Engineer: The target is an ABC transporter ATP-binding protein from Pseudomonadota, possibly a single domain of it: MSAITFENIFKSYRQTFVLNDVSLILPAGQTTAIVGESGSGKSTLLQLVNGLVRPDRGIIRIEEKELNYQYISSVRKKMGYVVQGAGLFPHLTIRENITLLARLSGWHQHAIDERYDGFLEAFGLNKDLSERYPHSLSGGQQQRVGLCRAMILDPKLLLLDEPFSALDPITREAIYEKFLQVINREKSILLVTHDMNEALKLASYLVILRNGKVIQEGDPYNVANHPVNQYVERFFVGAHG

The starting design is a 65-residue minibinder: MTTKKDLKKYLKKVKKKLKGKIPKSTLNVLEMMFSIAIAAEGADGEEVLEEQKAAKDGFLEEAEQ

Here is the predicted structure of the unmutated complex.
């Protein structure tokens, strides 16, 4: 059973391919990590899944159905999205940032408050932050807020672009454990990261990208033991899994 | 009243207003969130709809300043 399928995907900007014939079948109910150097096409893959970007060629399937751009709102309903750099709305408080989608979706205030309080507890965010604005938070705090925002409606598919990159190592480990407790086996997660230790900690399927091409994919520990080349091997130097 | 059509028009207006004021990545999040809200439109009663309207109006009001 697949959550996401890419079939011969091409994407270019100003005649330079960002993705060059990408075919992938990503498993449902699992975390897939996409690893690669800056500029390898990782973020573009996420944006293709949620329809923010359309491929030049090829087909994308979500839960076995071809992505229909005329009905993208219905497709996105199943998704949570975390952008690189947190992407918080600077004119809204932390509470307003986290709860916005639930408020836009017509939730009763009591349900919003309960969900909000649960996220603050789960991700170690002090209640005193609620009425502050993003600029007064650390980068790591902003990332946790962005993650809470993405999960507010309990989506079945999470698209995460470097969601833990601003956290210090000790805080990051604690947040990994809390994140794993919040998600369940029915959720599919596509995680873009440059950190192989993070990928080995969180993911059960691995994709290595370079220059818009899939270099290797599969079970993370099998890839670690049988890297196809030195590019792949370099990601495992110092990794502990 | 065509709430779904109104939300799409509203989103386009907000994106145009905010372009250059916030990062493209943040605008992408905005598009995602409004797309999801459009899909949820008309799900519940009047109380739910009023909170929905207030959130939209408040967001636009802040963006226009």
């Amino acid at each position: 059973m697949s959550a996401i399928t890419f079939e011969n995907i091409f994407k270019s900007y100003r005649q330079t391919f960002v993705l060059n014939d990408v075919s992938l079948i990503l498993p449902a109910g699992q975390t897939t990590a996409i690893v690669g150097e800056s500029g390898s096409g990782k973020s573009t893959l996420l944006q293709l899944v949620n329809g923010l970007v359309r491929p030049d060629r090829g087909i994308i399937r979500i839960e076995e159905k071809e992505l229909n751009y005329q009905y993208i709102s219905s497709v996105r309903k199943k998704m949570g999205y975390v952008v690189q750099g947190a992407g918080l709305f600077p004119h809204l408080t932390i509470r307003e940032n986290i709860t916005l989608l639930a408020r836009l979706s017509g939730w009763h205030q009591h349900a919003i408050d309960e969900r909000y309080d649960g996220f603050l507890e789960a991700f170690g965010l002090n209640k005193d932050l609620s009425e502050r604005y993003p600029h007064s938070l650390s980068g790591g705090q902003q990332q946790r807020v962005g993650l809470c925002r993405a999960m507010i409606l309990d989506p079945k598919l999470l698209l995460l672009d470097e969601p833990f990159s601003a956290l210090d190592p000790i805080t990051r480990e604690a947040i990994y454990e809390k994140f794993l407790q919040v998600i369940n086996r029915e959720k599919s997660i596509l995680l873009v990261t440059h950190d192989m230790n993070e990928a080995l900690k969180l993911a059960s399927y691995l994709v290595i990208l370079r220059n818009g091409k899939v270099i290797q994919e599969g079970d993370p520990y099998n890839v670690a033991n049988h890297p196809v080349n030195q590019y792949v091997e370099r990601f495992f130097v110092g990794a502990h899994g | 009243m065509t709430t779904k059509k109104d939300l799409k028009k509203y989103l386009k207006k907000v994106k145009k207003k905010l372009k250059g004021k916030i990062p493209k990545s943040t605008l992408n999040v905005l598009e995602m969130m409004f797309s999801i809200a459009i899909a949820a439109e008309g799900a519940d009663g009047e109380e739910v709809l009023e909170e929905q309207k207030a959130a939209k109006d408040g967001f636009l009001e802040e963006a226009e300043q």

What is the site like?

Analyst: The binder's second helix lies across the target's L52, Y81, V83, F89, L101 and L104, with polar S73, R76 and K77 alongside. Its third helix reaches the target's H91, R103 and L104. All structures and outcomes here are model predictions, plausible but never measured.

Engineer: What happens with V29T and L30I in the binder?

Analyst: The mutant is predicted to bind more weakly than the start. V29 rests against the target's V83 and L30 against F89, but the mutant cannot be placed reliably. A hydroxyl may suit that nonpolar patch poorly, though either mutation could be responsible.

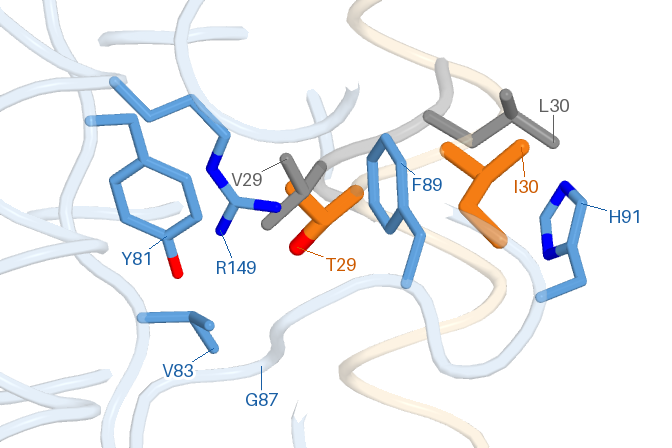
V29T and L30I near the target's V83 and F89, with old side chains gray, new ones orange and target residues blue. The close-ups each come from a single predicted structure, whose polar contacts are dashed; some don't hold up in repeat predictions, and the text doesn't count them.

Engineer: And N28V with V48F?

Analyst: Predicted binding is far weaker, and the placement is uncertain. N28 originally meets the target's L52, while V48, in the third helix, has no lasting target contact. The contacts leave the loss unexplained.

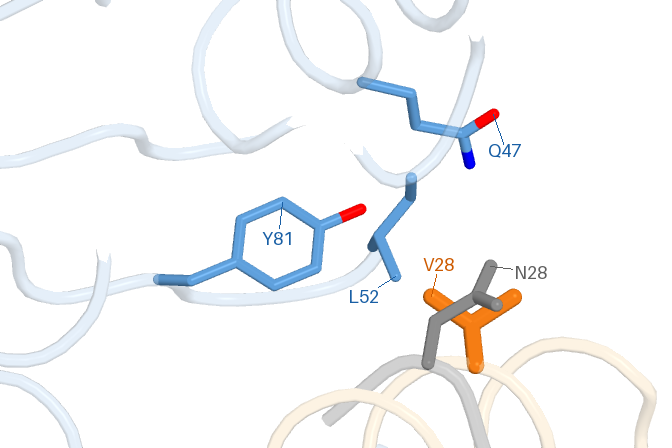
N28V beside the target's Q47, L52 and Y81.

Engineer: What about I36T and A37K?

Analyst: This pair is predicted to bind more weakly, with no dependable pose. I36 lies among the target's R76, K77 and L101, and A37 against L104. A long, charged lysine may fit badly in alanine's place.

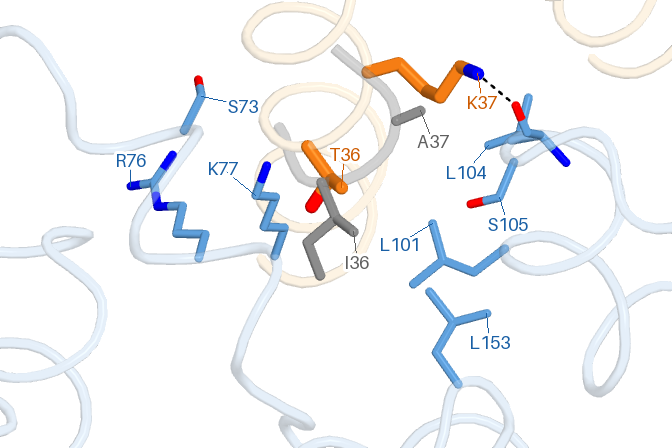
I36T and A37K near the target's R76, K77, L101 and L104.

Engineer: F34P alone?

Analyst: Much weaker binding is predicted, without a trustworthy pose. Proline removes the ring touching the target's L104 and, lacking a backbone NH, probably disrupts the second helix.

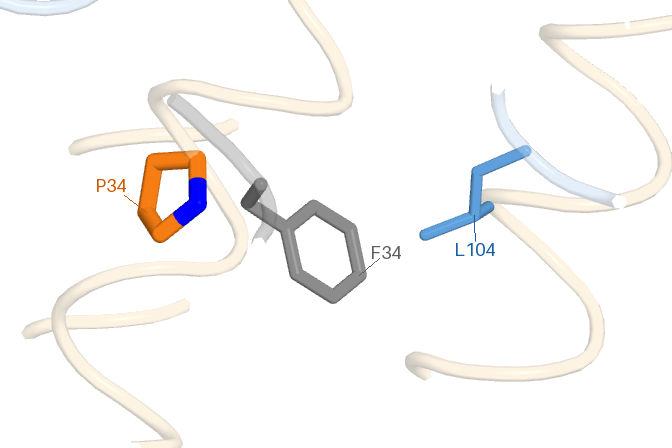
F34P beside the target's L104.

Engineer: How about A40S with A54E?

Analyst: The mutant is predicted to bind more tightly and becomes the incumbent. Neither alanine holds a target contact; S40, in a loop, now grazes the target's K77, while E54 remains free. The pose shifts, bringing the binder's Y10 to L104, L18 to H91 and V29 to Y81, but breaking E31's salt bridge with R76. Neither mutation can take sole credit.

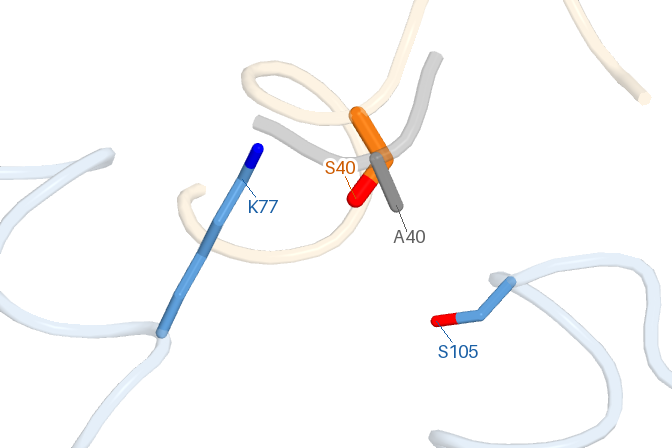
A40S near the target's K77 and S105.

Engineer: On that incumbent, L7W and T26N?

Analyst: They are predicted to weaken binding. N26 keeps threonine's contacts with the target's G87 and F89 and adds a hydrogen bond to L88's backbone. However, W7 loses leucine's contact with L104, and the shifted pose detaches the binder's Y10, L18 and I22. Those losses may outweigh the new bond and the restored E31 salt bridge.

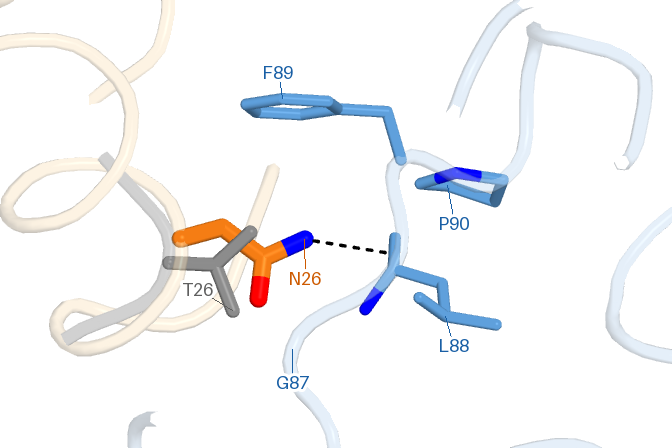
T26N beside the target's G87, L88 and F89.

Engineer: I36L together with A39K?

Analyst: The prediction is far weaker binding. L36 keeps the target's K77 and L101 but trades R76 for S73, and K39 forms a backbone hydrogen bond to S73 as the pose moves. Added positive charge near R76 and K77 may be unfavorable.

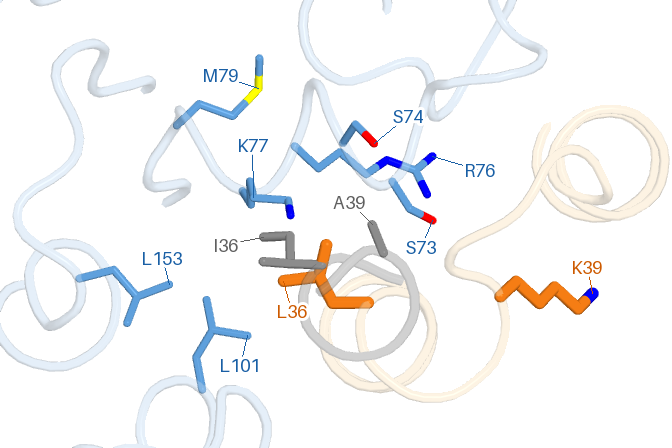
I36L and A39K near the target's S73, R76, K77 and L101.

Engineer: What does E51A do?

Analyst: It is predicted to bind far more tightly, making a new incumbent that retains S40 and E54. Glutamate has no stable target contact, whereas alanine sits against the target's L104. A small nonpolar group probably lets the third helix settle there. The pose shifts: the binder's E31 regains L52 and its R76 salt bridge, while Y10, L18 and I22 lose their contacts.

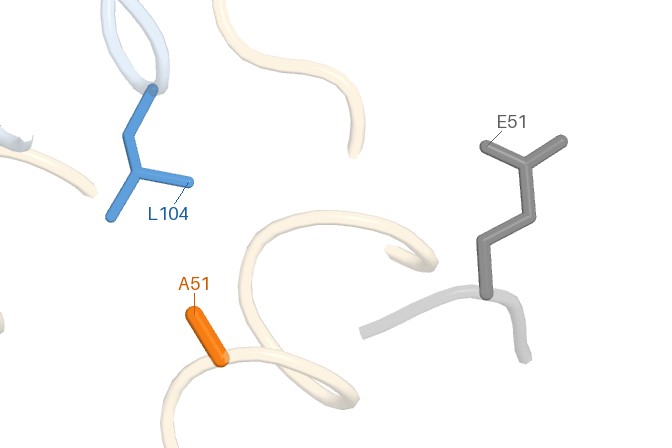
E51A beside the target's L104, with the old binder laid onto the new pose.

Engineer: M32L and A43L?

Analyst: Predicted binding is about the same, so the incumbent stays. L32 keeps methionine's partners, the target's N50, L52, R76 and Y81. Loop residue 43 goes from brushing L104 to lying against it and G106, but the binder's S40 loses a hydrogen bond to S105, perhaps offsetting that.

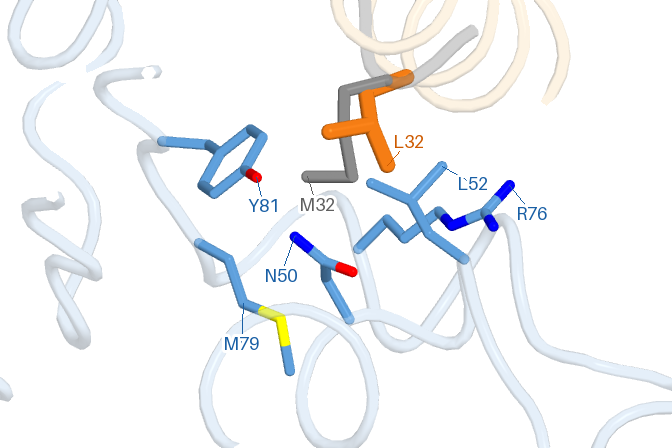
M32L among the target's N50, L52, R76 and Y81.

Engineer: N28T with V48A?

Analyst: This mutant is predicted to bind much more weakly. T28 still meets the target's L52, and residue 48 only skims L104 or its neighbors either way. The contacts explain little, but both pairs that replace V48 fare badly, so valine may support the binder's fold.

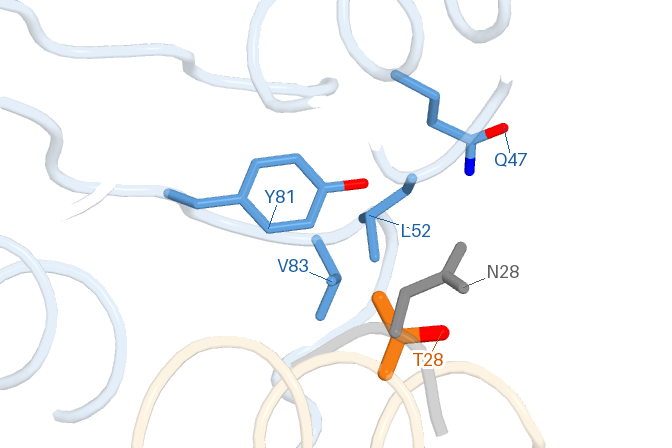
N28T near the target's Q47, L52 and Y81.

Engineer: N28D and E54K?

Analyst: Binding is predicted to be essentially unchanged. D28 keeps the target's L52 and adds a hydrogen bond to Q47. Residue 54 only grazes H91 with either charge, suggesting its charge matters little.

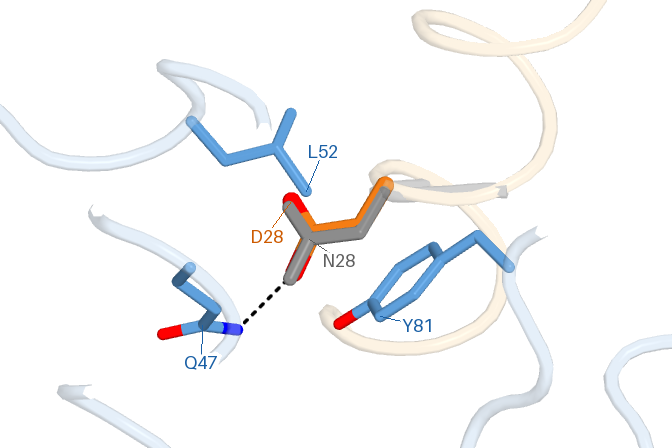
N28D beside the target's Q47 and L52.

Engineer: What of V29L with A39P?

Analyst: They are predicted to bind far more weakly. L29 reaches the target's F89 as well as V83, but P39 loses alanine's contacts with S73 and K77, and the pose shifts. Proline may distort the end of the second helix.

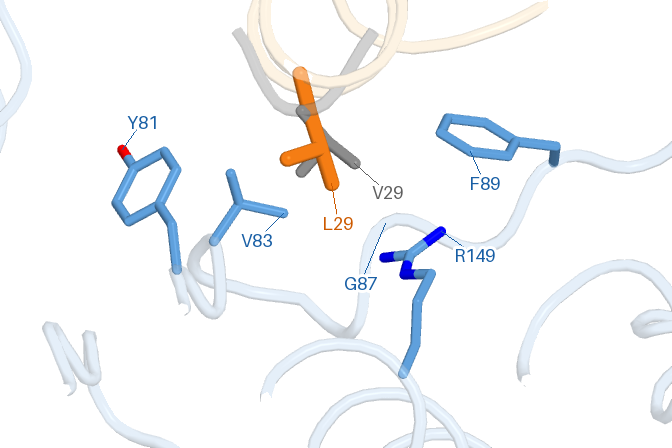
V29L near the target's V83 and F89.

Engineer: And A39M by itself?

Analyst: Predicted binding holds level. M39 keeps the target's S73 and K77 and adds a backbone hydrogen bond to K77, while the binder's S35 loses its bond to S73. There seems to be room for a longer uncharged side chain.

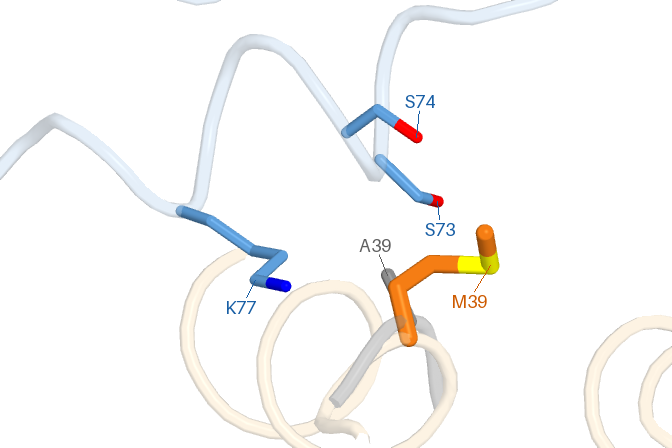
A39M beside the target's S73 and K77.

Engineer: S25G?

Analyst: Little change in binding is predicted. Serine's contact with the target's V83 fades to a faint touch, so that side chain probably contributes little.

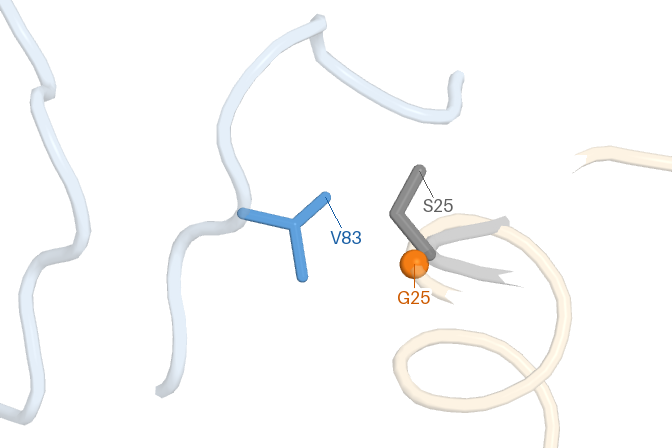
S25G beside the target's V83.

Engineer: A37H plus E54R?

Analyst: Weaker binding is predicted. H37 still meets the target's L104, and R54 now hydrogen-bonds to H91's backbone. But the binder's F34 loses L104, and S35 and A39 lose S73. As with lysine, extra bulk at 37 may crowd the interface.

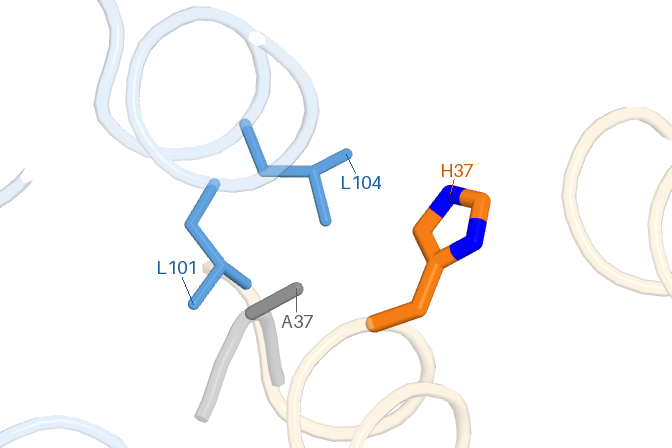
A37H near the target's L101 and L104.

Engineer: How does I36N fare?

Analyst: It is predicted to bind about as tightly as the incumbent. Asparagine keeps the target's K77 and L101 and replaces nonpolar contact with R76 by a hydrogen bond to its backbone. Polarity alone therefore seems unlikely to explain the earlier I36T and A37K result.

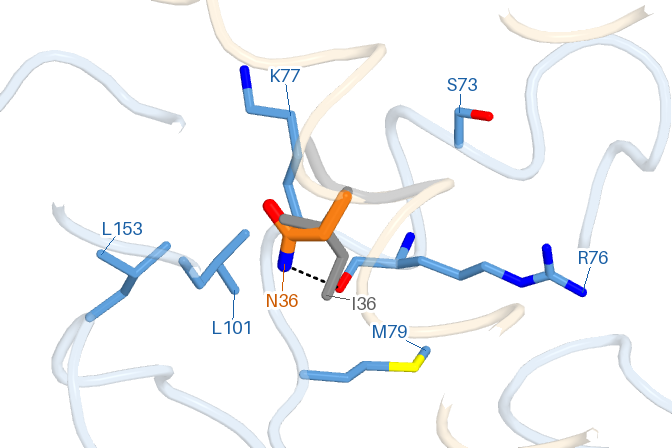
I36N among the target's R76, K77 and L101.

Engineer: N28V with M32F?

Analyst: Predicted binding stays comparable. V28 adds the target's Y81 to L52, and F32 trades L52 for M79, while the binder's E31 loses its salt bridge. Tolerance of N28V here points toward V48F in the earlier pair, though the background differs.

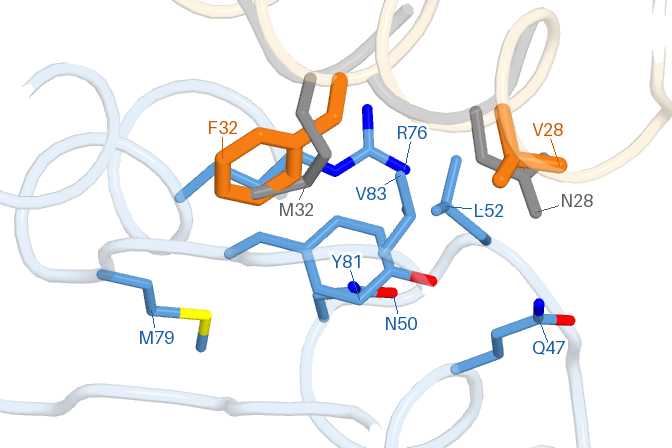
N28V and M32F near the target's L52, M79 and Y81.

Engineer: M32Y and M33W?

Analyst: The pair is predicted to bind more weakly. Y32 loses the target's L52 but hydrogen-bonds to the backbones of R76 and M79, and W33 swaps L100 for L101 while keeping F89 and R149. The binder's S25, T26 and S35 lose contacts, so two large rings may displace the helix.

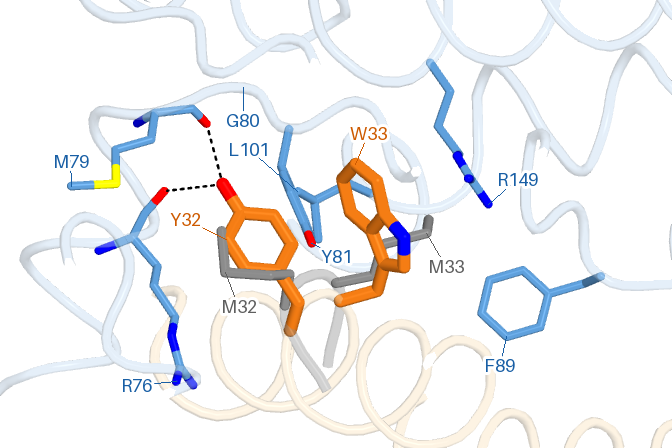
M32Y and M33W near the target's R76, M79, F89 and R149.

Engineer: Which design is best overall?

Analyst: The one carrying A40S, A54E and E51A, confidently posed and predicted to bind far more tightly than the start: MTTKKDLKKYLKKVKKKLKGKIPKSTLNVLEMMFSIAIASEGADGEEVLEAQKEAKDGFLEEAEQ

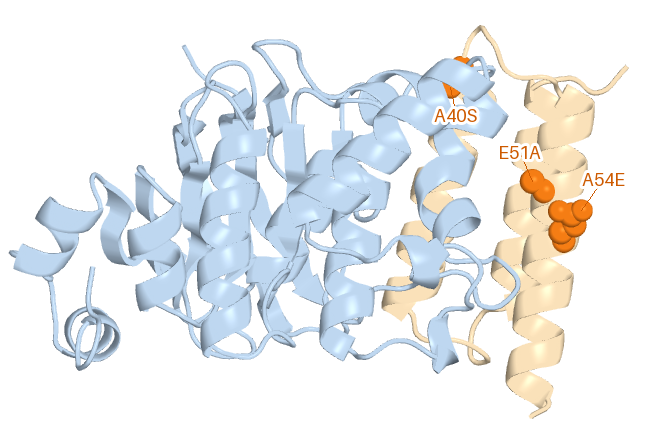
The final complex, target pale blue and binder pale orange, with side chains that differ from the start as orange spheres.

Engineer: So what does this target want from a binder?

Analyst: The predictions favor an unbroken second helix with a nonpolar face: V29 against the target's V83, methionine or a comparable hydrophobe at 32 against Y81, M33 and F34 against F89, and I36, or asparagine, near L101. Around the target's L104 they favor small side chains, most clearly alanine at 51 and probably at 37. Polar contacts complete the interface, pairing the binder's E31 with R76, S35 with S73 and R76, S40 with S105, and E47 with R103.

Positions 25, 28 and 54 appear tolerant. The predictions argue against proline in the second helix and glutamate at 51. Less certainly, since these come from paired mutations, they disfavor replacing V48, bulk at 37, lysine at 39, and large rings at both 32 and 33.